# Shaping a nanobody against a DUF4325 domain

The target is a DUF4325 domain-containing protein from Rhodobacterales: MLTIDLSKLTRHKVTMLTGHPRGLEARTMYALDAIDGADETAVIVAPVELDTITPSFVQGFLAASLRHLGEENLRRKYDVSHLPSFLQEDFETGLQRLLLHLRAKNKVVH

The starting binder is a nanobody (VHH): QVQLQESGGGLVEAGGSLRLSCLGSGLTSSLEIAGWFRQAPGKEREFVASIRFIGGSTNYADSVKGRFTISRDNAKNTVYLQMSSLKPEDTAVYYCAGIGGRAPAVWGQGTQVTVSS

Computed backbone of the complex, before any changes:
């Protein structure tokens, strides 16, 4: 079991993780594509200064994981249950935005 | 604390073979997964292969399955990428990454692979 420690992104200064490019940068920082392919789970932990994670950040951070794993396996792989409830809600909101976007993309066949 | 150095890149003809090495130094016992990534000019860095140190299970991107093999020599602290049946589209800078417990991944500096047609 791996730990994804978000304090490496905030560096004890930043209180908000926001932006799709920042989410993509975070994917590279933690090499999430290698984690997605491994038979490993990852616990996400946050520093005390982090109070917000936006849907755009979650999109950059997890969209590729959603495409590769699907929703069920993504939820099993990335454990957010140790986060404060307001950050768990932020992750859930971002994931729901991703799922809605994916459904809209599939519907726009014509 | 952990440092990674790629080597083995170069120019090779299409259909040829090349072996990349990723030498680890420092606190390499903290790593649990090693991976190879590549980045072609103007493109995003993409996953190529990974190996889990305990159990040795491997995973590959679809574009390289059957052509590339990741392996590890524990005694030498080295992870390899054996590349066969190389295509021009495999041209990229190849990076190795080490993933440990609580730290971000550690990245090497990259090694250039150029496949001529």
């Amino acid at each position: 079991m791996l730990t994804i420690d978000l304090s490496k992104l905030t560096r004890h200064k930043v209180t908000m993780l926001t932006g799709h490019p920042r989410g993509l940068e975070a994917r590279t920082m933690y090499a999430l594509d290698a984690i997605d392919g491994a038979d490993e789970t990852a616990v996400i932990v946050a520093p005390v200064e982090l109070d917000t994670i936006t849907p755009s950040f979650v999109q950059g951070f997890l969209a590729a994981s959603l495409r590769h794993l699907g929703e069920e396996n993504l939820r099993r792989k990335y454990d957010v249950s140790h986060l404060p409830s307001f950050l768990q809600e932020d992750f859930e909101t971002g994931l729901q935005r991703l799922l809605l976007h994916l459904r809209a993309k599939n519907k726009v066949v014509h | 604390q952990v440092q990674l150095q790629e080597s083995g890149g170069g120019l090779v003809e299409a259909g040829g073979s090349l072996r990349l090495s990723c030498l680890g130094s420092g606190l390499t016992s903290s790593l649990e997964i090693a991976g190879w990534f590549r980045q072609a000019p103007g493109k995003e860095r993409e996953f190529v292969a990974s190996i889990r140190f305990i159990g040795g299970s491997t995973n590959y991107a679809d574009s390289v399955k059957g052509r590339f093999t990741i392996s590890r020599d524990n005694a030498k602290n080295t992870v390899y990428l054996q590349m066969s049946s190389l295509k021009p589209e495999d041209t990229a800078v190849y990076y190795c990454a080490g993933i440990g417990g609580r730290a971000p991944a550690v990245w090497g500096q990259g090694t250039q692979v150029t496949v001529s047609s």

The site takes in the target's N-terminal strand around L2 and T3, the nearby K8, a largely helical stretch from T28 to G37, and a loop from A38 to E40. The binder meets it with its CDR loops and with framework residues F37, F47 and W107. Numbering runs sequentially along each chain and follows no antibody scheme.

Every structure and binding outcome here comes from computation rather than experiment. Each design is made from the current lead, initially the starting binder, and compared with it.

## Across the CDR loops

Q: Binder R52, in CDR2, packs against target E40 and forms a salt bridge with it, while A97, at the base of CDR3, only grazes target A31. Which direction does affinity move with R52F and A97G?

A: Sharply downward, by prediction. The model cannot place this design with confidence. Phenylalanine has no charge to offer E40, and glycine may loosen the loop's base, but their effects cannot be separated. Neither is kept.

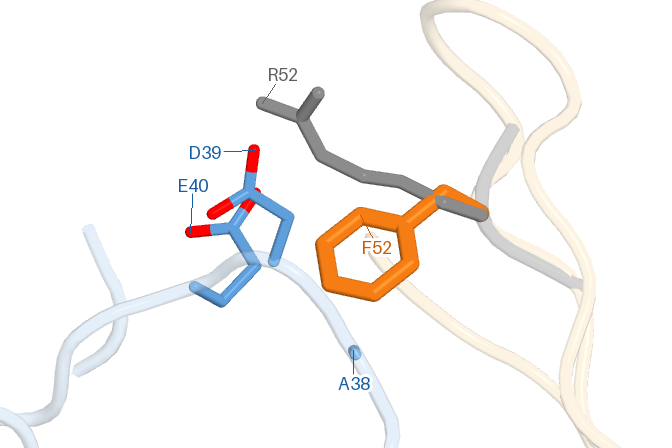
R52F laid onto the earlier pose near target A38, D39 and E40, with the old side chain gray, the new one orange and the target blue. Dashes in these pictures mark polar contacts in a single prediction; a bond that most other predictions lack is treated as absent in the text.

Q: In CDR3, binder G101 and A105 make backbone-to-backbone hydrogen bonds with target T3 and M29, respectively. Can you tell whether G101T with A105F damages the interface?

A: Yes, predicted binding suffers badly, and no reliable pose remains. Such bonds need the chains to lie close, so either larger side chain might hold them apart. The current lead stands.

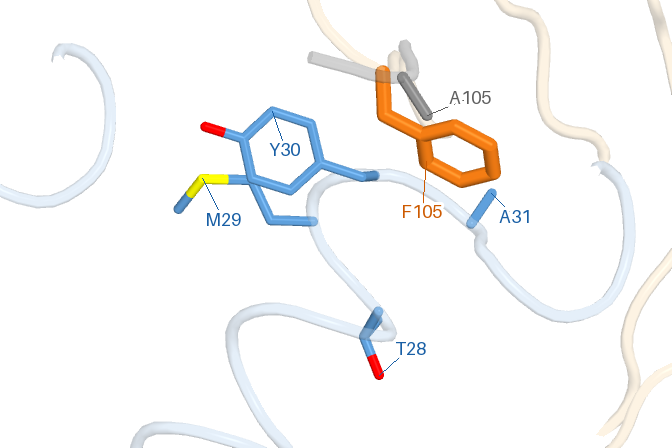
A105F laid onto the earlier pose beside target T28, M29, Y30 and A31.

Q: Binder S30 and A34, both in CDR1, have no lasting contact with the target. Will S30G and A34V let the binder engage it more strongly?

A: No, about as strongly in the model. The new residues also stay clear of the target, which probably explains the indifference. They are not carried forward.

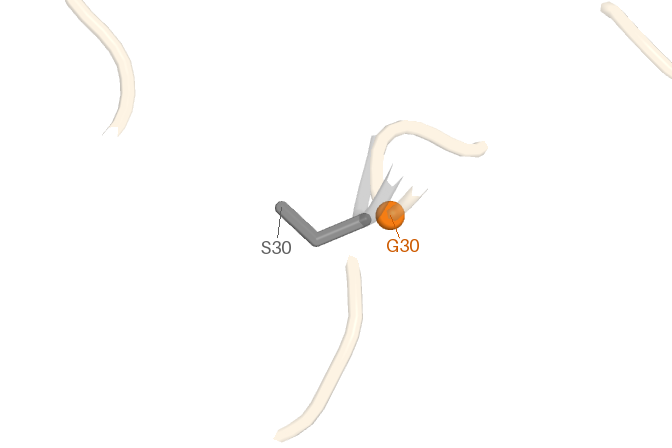
S30G, with no target residue close enough to draw.

Q: Binder I99, in CDR3, rests against the nonpolar target residues L2, A31 and I35. Would I99V disrupt binding?

A: No, predicted binding looks undisturbed. Valine, shorter by one carbon, retains I35 but no longer reaches L2 or A31. A smaller branched hydrophobic residue apparently suffices, though the current lead keeps I99.

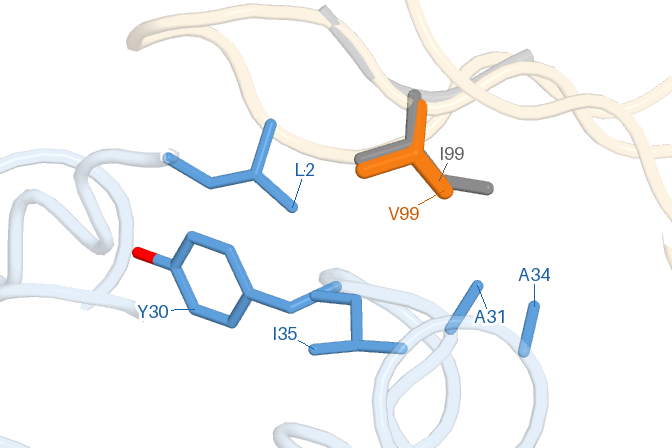
I99V among target L2, Y30, A31, A34 and I35.

Q: Binder S50, in CDR2, sits against target A34, and G101 bonds to the backbone of target T3. Does S50D with G101D weaken the interaction?

A: Yes, the predicted interaction is far weaker, with no dependable placement of the binder. Aspartate at 50 would press a charge against a nonpolar surface near the acidic target D33. That is a plausible cost, but G101D could equally be responsible. Both are dropped.

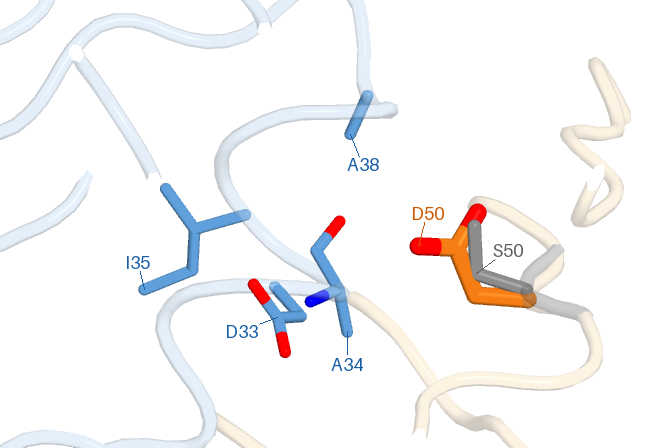
S50D laid onto the earlier pose near target D33, A34, I35 and A38.

## CDR3 and the target's N-terminal end

Q: Binder G101 holds target T3 through its backbone alone. Which way does affinity move with G101Y?

A: Downward, in the prediction. The hydrogen bond survives, so the contacts do not explain the loss. The ring finds no new partner, and the loop may miss glycine's conformational freedom. The current lead is unchanged.

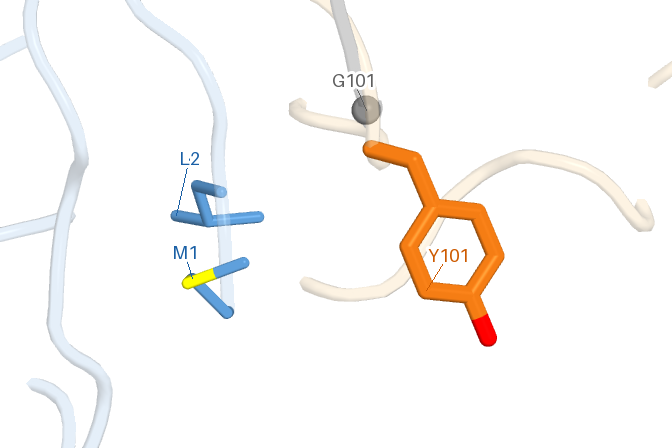
G101Y beside target M1 and L2.

Q: At that same link between binder G101 and target T3, can you tell whether G101P damages the interface?

A: No damage shows, and predicted binding holds. The backbone bond persists, presumably through the carbonyl, since proline has no amide hydrogen to donate. This version of the loop seems to accommodate the rigid ring, but without a gain it is not adopted.

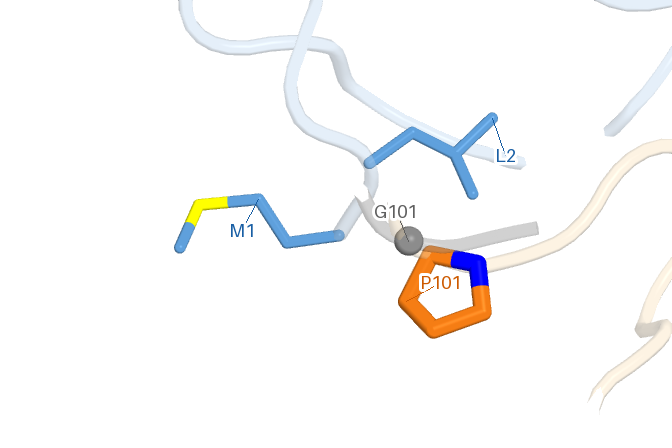
G101P beside target M1 and L2.

Q: Binder I99 touches target L2, A31 and I35, while A103, further along CDR3, has no steady partner. Will I99V with A103E let the binder engage more strongly?

A: Yes, more strongly by prediction, and this design becomes the current lead. E103 forms a salt bridge with target K8, and V99 packs against target L2 and I35. Elsewhere, binder I33 gains contact with target A34 and I35, and binder R52 with target A38. Because I99V alone was neutral, the new charge pair is the likely source of the gain, although A103E is not tested by itself.

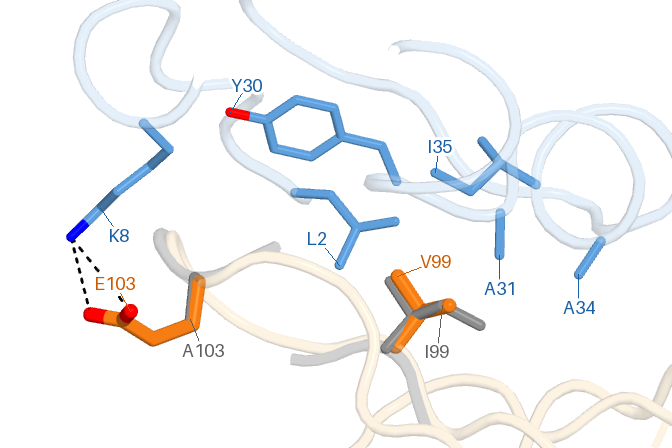
I99V and A103E with target L2, K8, Y30, A31, A34 and I35.

Q: In the current lead, now carrying V99 and E103, binder G101 still bonds to the backbone of target T3. Would G101P disrupt binding here?

A: Yes, predicted binding is severely disrupted. The T3 bond remains, but neighboring binder R102 loses the packing and salt bridge it has with target D5 in the current lead, and binder R52 leaves target A38. Proline may prevent the loop from taking the shape that serves D5. A substitution tolerated in one background can be costly in another, and G101 stays.

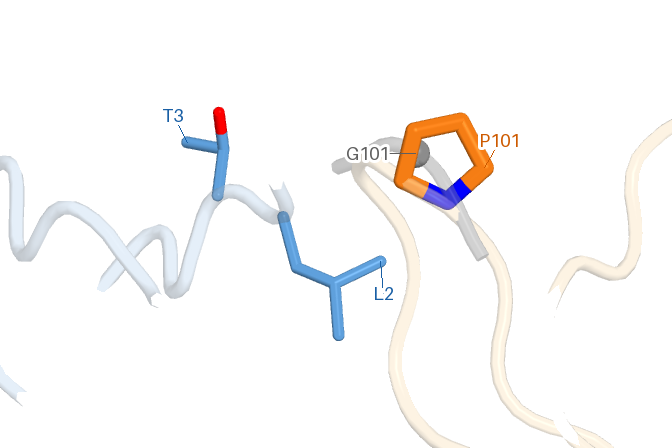
G101P next to target L2 and T3.

## The acidic loop and the strand edge

Q: Binder R52 now lies against target A38 and D39, hydrogen-bonds to the D39 backbone and forms a salt bridge with target E40. Does R52K weaken the interaction?

A: Yes, it weakens the modelled interaction. Lysine preserves the hydrogen bond and salt bridge but gives up the packing on A38 and D39. Arginine's broad, flat guanidinium group probably covers this loop better, so charge is only part of its job. R52 is retained.

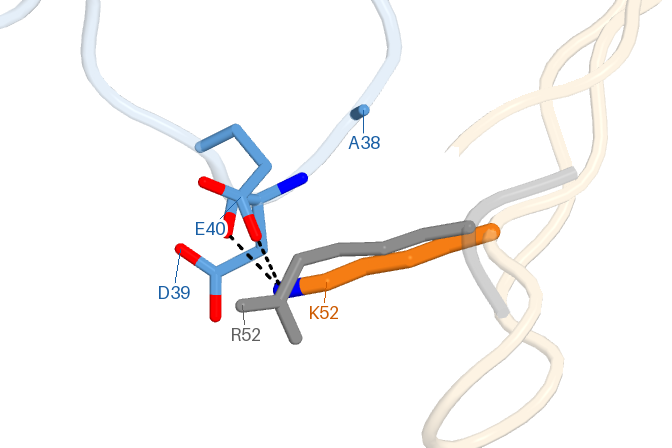
R52K facing target A38, D39 and E40.

Q: Binder G55, in CDR2, makes no regular target contact, whereas G101 bonds to the backbone of target T3. Where does affinity go with G55S and G101P?

A: Steeply downward in the prediction, and the binder's position becomes uncertain. G101P alone already costs this lead heavily, so the result says little about G55S. Both are set aside.

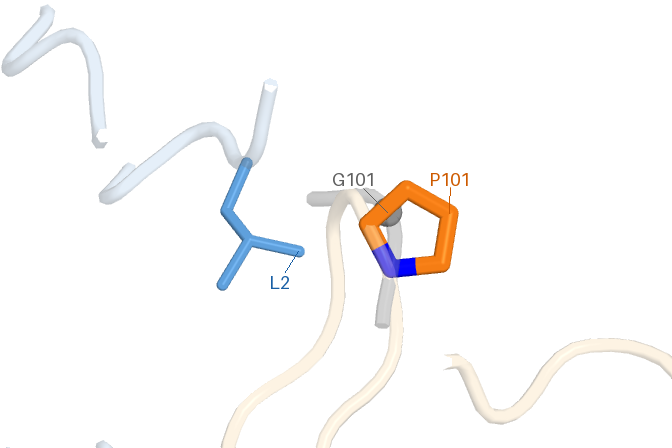
G101P near target L2.

Q: Binder S30 makes no steady target contact, and G100, in CDR3, just brushes target L2. Can you tell whether S30G with G100L damages the interface?

A: Yes, binding is expected to suffer. L100 still only brushes L2, while binder I33 loses target E40 and binder R52 loses its packing on target A38 and D39. S30G was harmless in an earlier pair, so suspicion falls on leucine shifting the binder, though this is not isolated. The current lead remains.

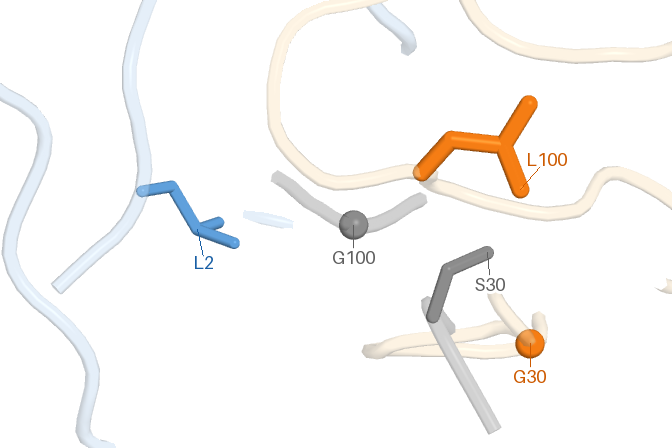
G100L and S30G, with target L2.

Q: Binder R52 engages target A38, D39 and E40, and G101 bonds to target T3. Will R52K and G101P together give stronger engagement?

A: No, the binder is predicted to engage less strongly. K52 holds only E40, by packing and a salt bridge, and P101 keeps the T3 bond. Binder V99 loses its packing on target L2, and R102 its packing on target D5. Each substitution is unfavorable alone in this lead, yet the pair costs less than G101P by itself, which the contacts do not account for. Neither is adopted.

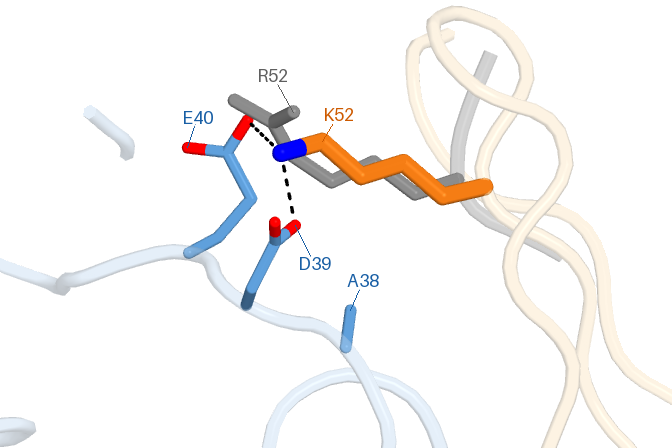
R52K beside target A38, D39 and E40.

## CDR3 near D5 and CDR2 near the helix

Q: Binder R102 packs against target T3 and D5 and forms a salt bridge with D5, while P104 rests on target K8 and M29. Would R102H with P104E disrupt binding?

A: Yes, heavily, according to a prediction that yields no trustworthy pose. Histidine is shorter than arginine and mostly neutral, and glutamate replaces a ring that may both pack and brace the loop. Either could explain the drop, and both are discarded.

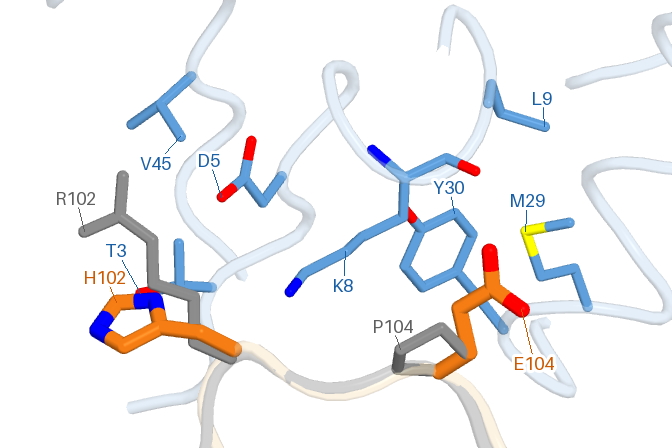
R102H and P104E laid onto the earlier pose near target T3, D5, K8, M29 and Y30.

Q: Binder G100 skims target L2, and R102 touches target T3 and pairs with D5. Does G100Y with R102K weaken the interaction?

A: Yes, the computed interaction weakens. Y100 barely meets L2, and K102 keeps T3 but loses D5. Binder P104 gains target Y30, but binder I33 loses target A34, and R52 its packing on target A38 and D39. That last loss also accompanied G100L, hinting that bulk at 100 shifts the binder, though the missing salt bridge may matter too. The current lead stands.

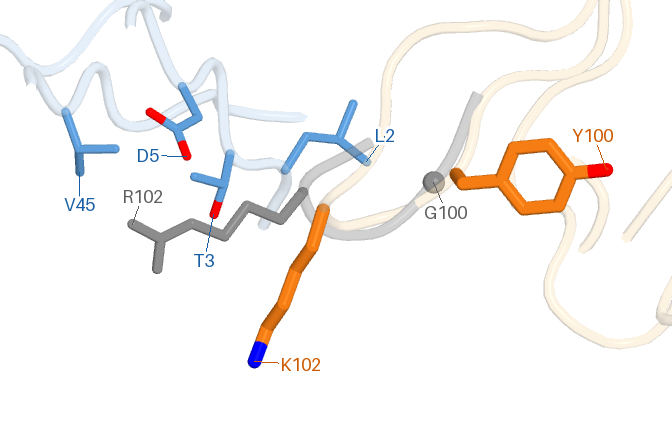
R102K and G100Y near target L2, T3, D5 and V45.

Q: Binder N59, in CDR2, lies against target G37. Which direction does affinity move with N59K?

A: Far downward, by prediction, with no settled pose to inspect. Glycine leaves the target's backbone exposed, and a compact polar amide may fit there better than a long, charged lysine. N59 stays.

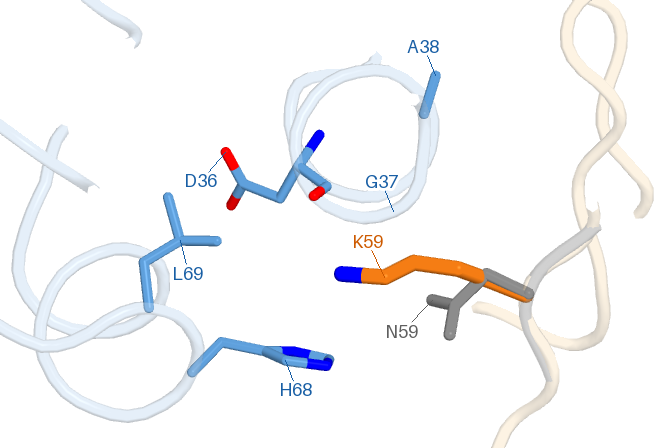
N59K laid onto the earlier pose near target D36, G37, A38, H68 and L69.

Q: Binder R102 lies across target T3 and forms its salt bridge with D5. Can you tell whether R102V alone damages the interface?

A: Yes, predicted binding suffers greatly, and the model cannot position the binder reliably. Valine has neither the reach nor the charge for D5. Together with the histidine and lysine designs, this suggests that the position needs arginine, which is kept.

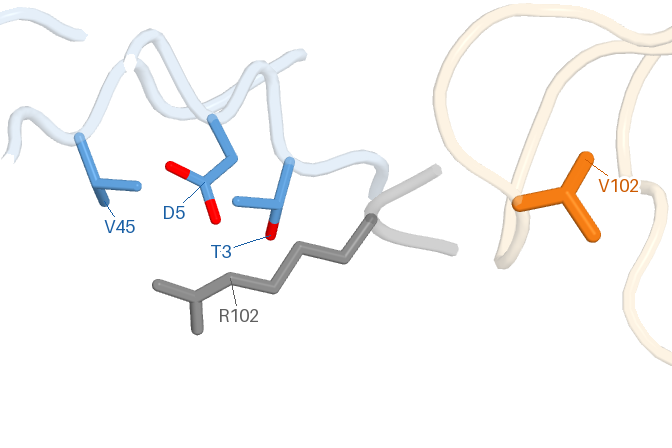
R102V laid onto the earlier pose near target T3, D5 and V45.

Q: Binder S50 touches only target A34. Will S50V let the binder engage more strongly?

A: Yes, more strongly in the model, and this design becomes the current lead. V50 packs against target A34, G37 and A38. Binder N59 trades its packing on G37 for a hydrogen bond to that residue's backbone, while binder I33 loses target E40 and R52 loses target A38. Valine probably fills the space over these small nonpolar residues better than serine, consistent with the poor showing of the pair containing S50D.

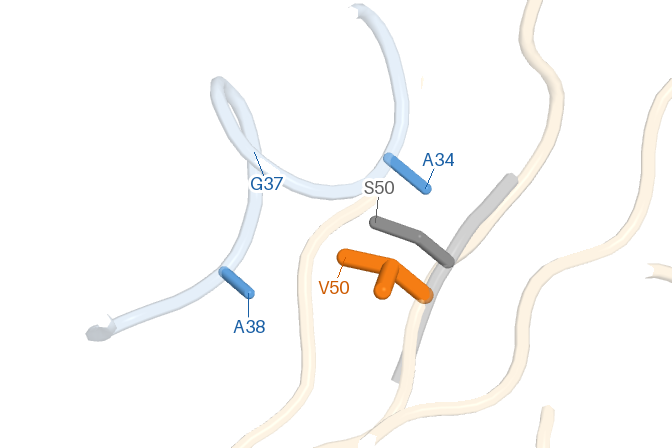
S50V against target A34, G37 and A38.

## What this target wants

The best design overall carries S50V, I99V and A103E, and is predicted to bind far better than the starting binder, with a confidently modelled interface. Its sequence is: QVQLQESGGGLVEAGGSLRLSCLGSGLTSSLEIAGWFRQAPGKEREFVAVIRFIGGSTNYADSVKGRFTISRDNAKNTVYLQMSSLKPEDTAVYYCAGVGGREPAVWGQGTQVTVSS

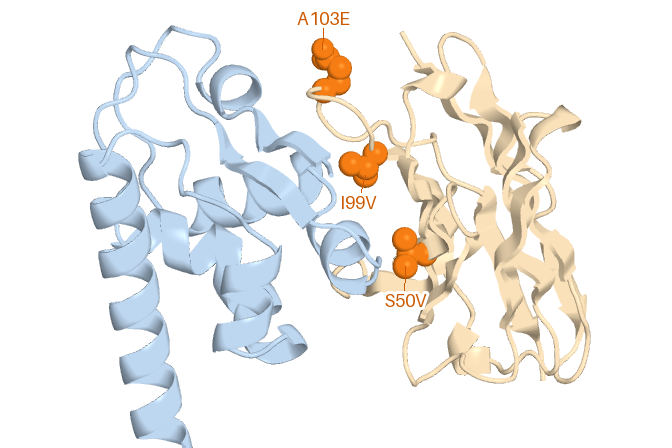
The final complex, with the target pale blue, the binder pale orange and the side chains that differ from the start as orange spheres.

The predictions favor a hydrophobic center over target A34, I35 and A38, with L2 alongside. Valine at binder 50 and valine or isoleucine at 99 suit it, supported by the unchanged binder I33, F37 and F47.

Around that center they favor matched charges: binder R52 for target E40, R102 for target D5 and E103 for target K8. At 52 and 102, lysine appears to be an inadequate stand-in for arginine.

The modelled interface also uses the target's backbone, with binder G101 bonding to target T3, A105 to M29, W107 to T28 and N59 to G37. Glycine is the safest choice at binder 100 and 101. The predictions advise against bulk at either, proline at 101 once V99 and E103 are present, lysine at 59 and loss of either arginine. More tentatively, since they appear only in pairs, they discourage aspartate at 50, glutamate at 104 and phenylalanine at 105.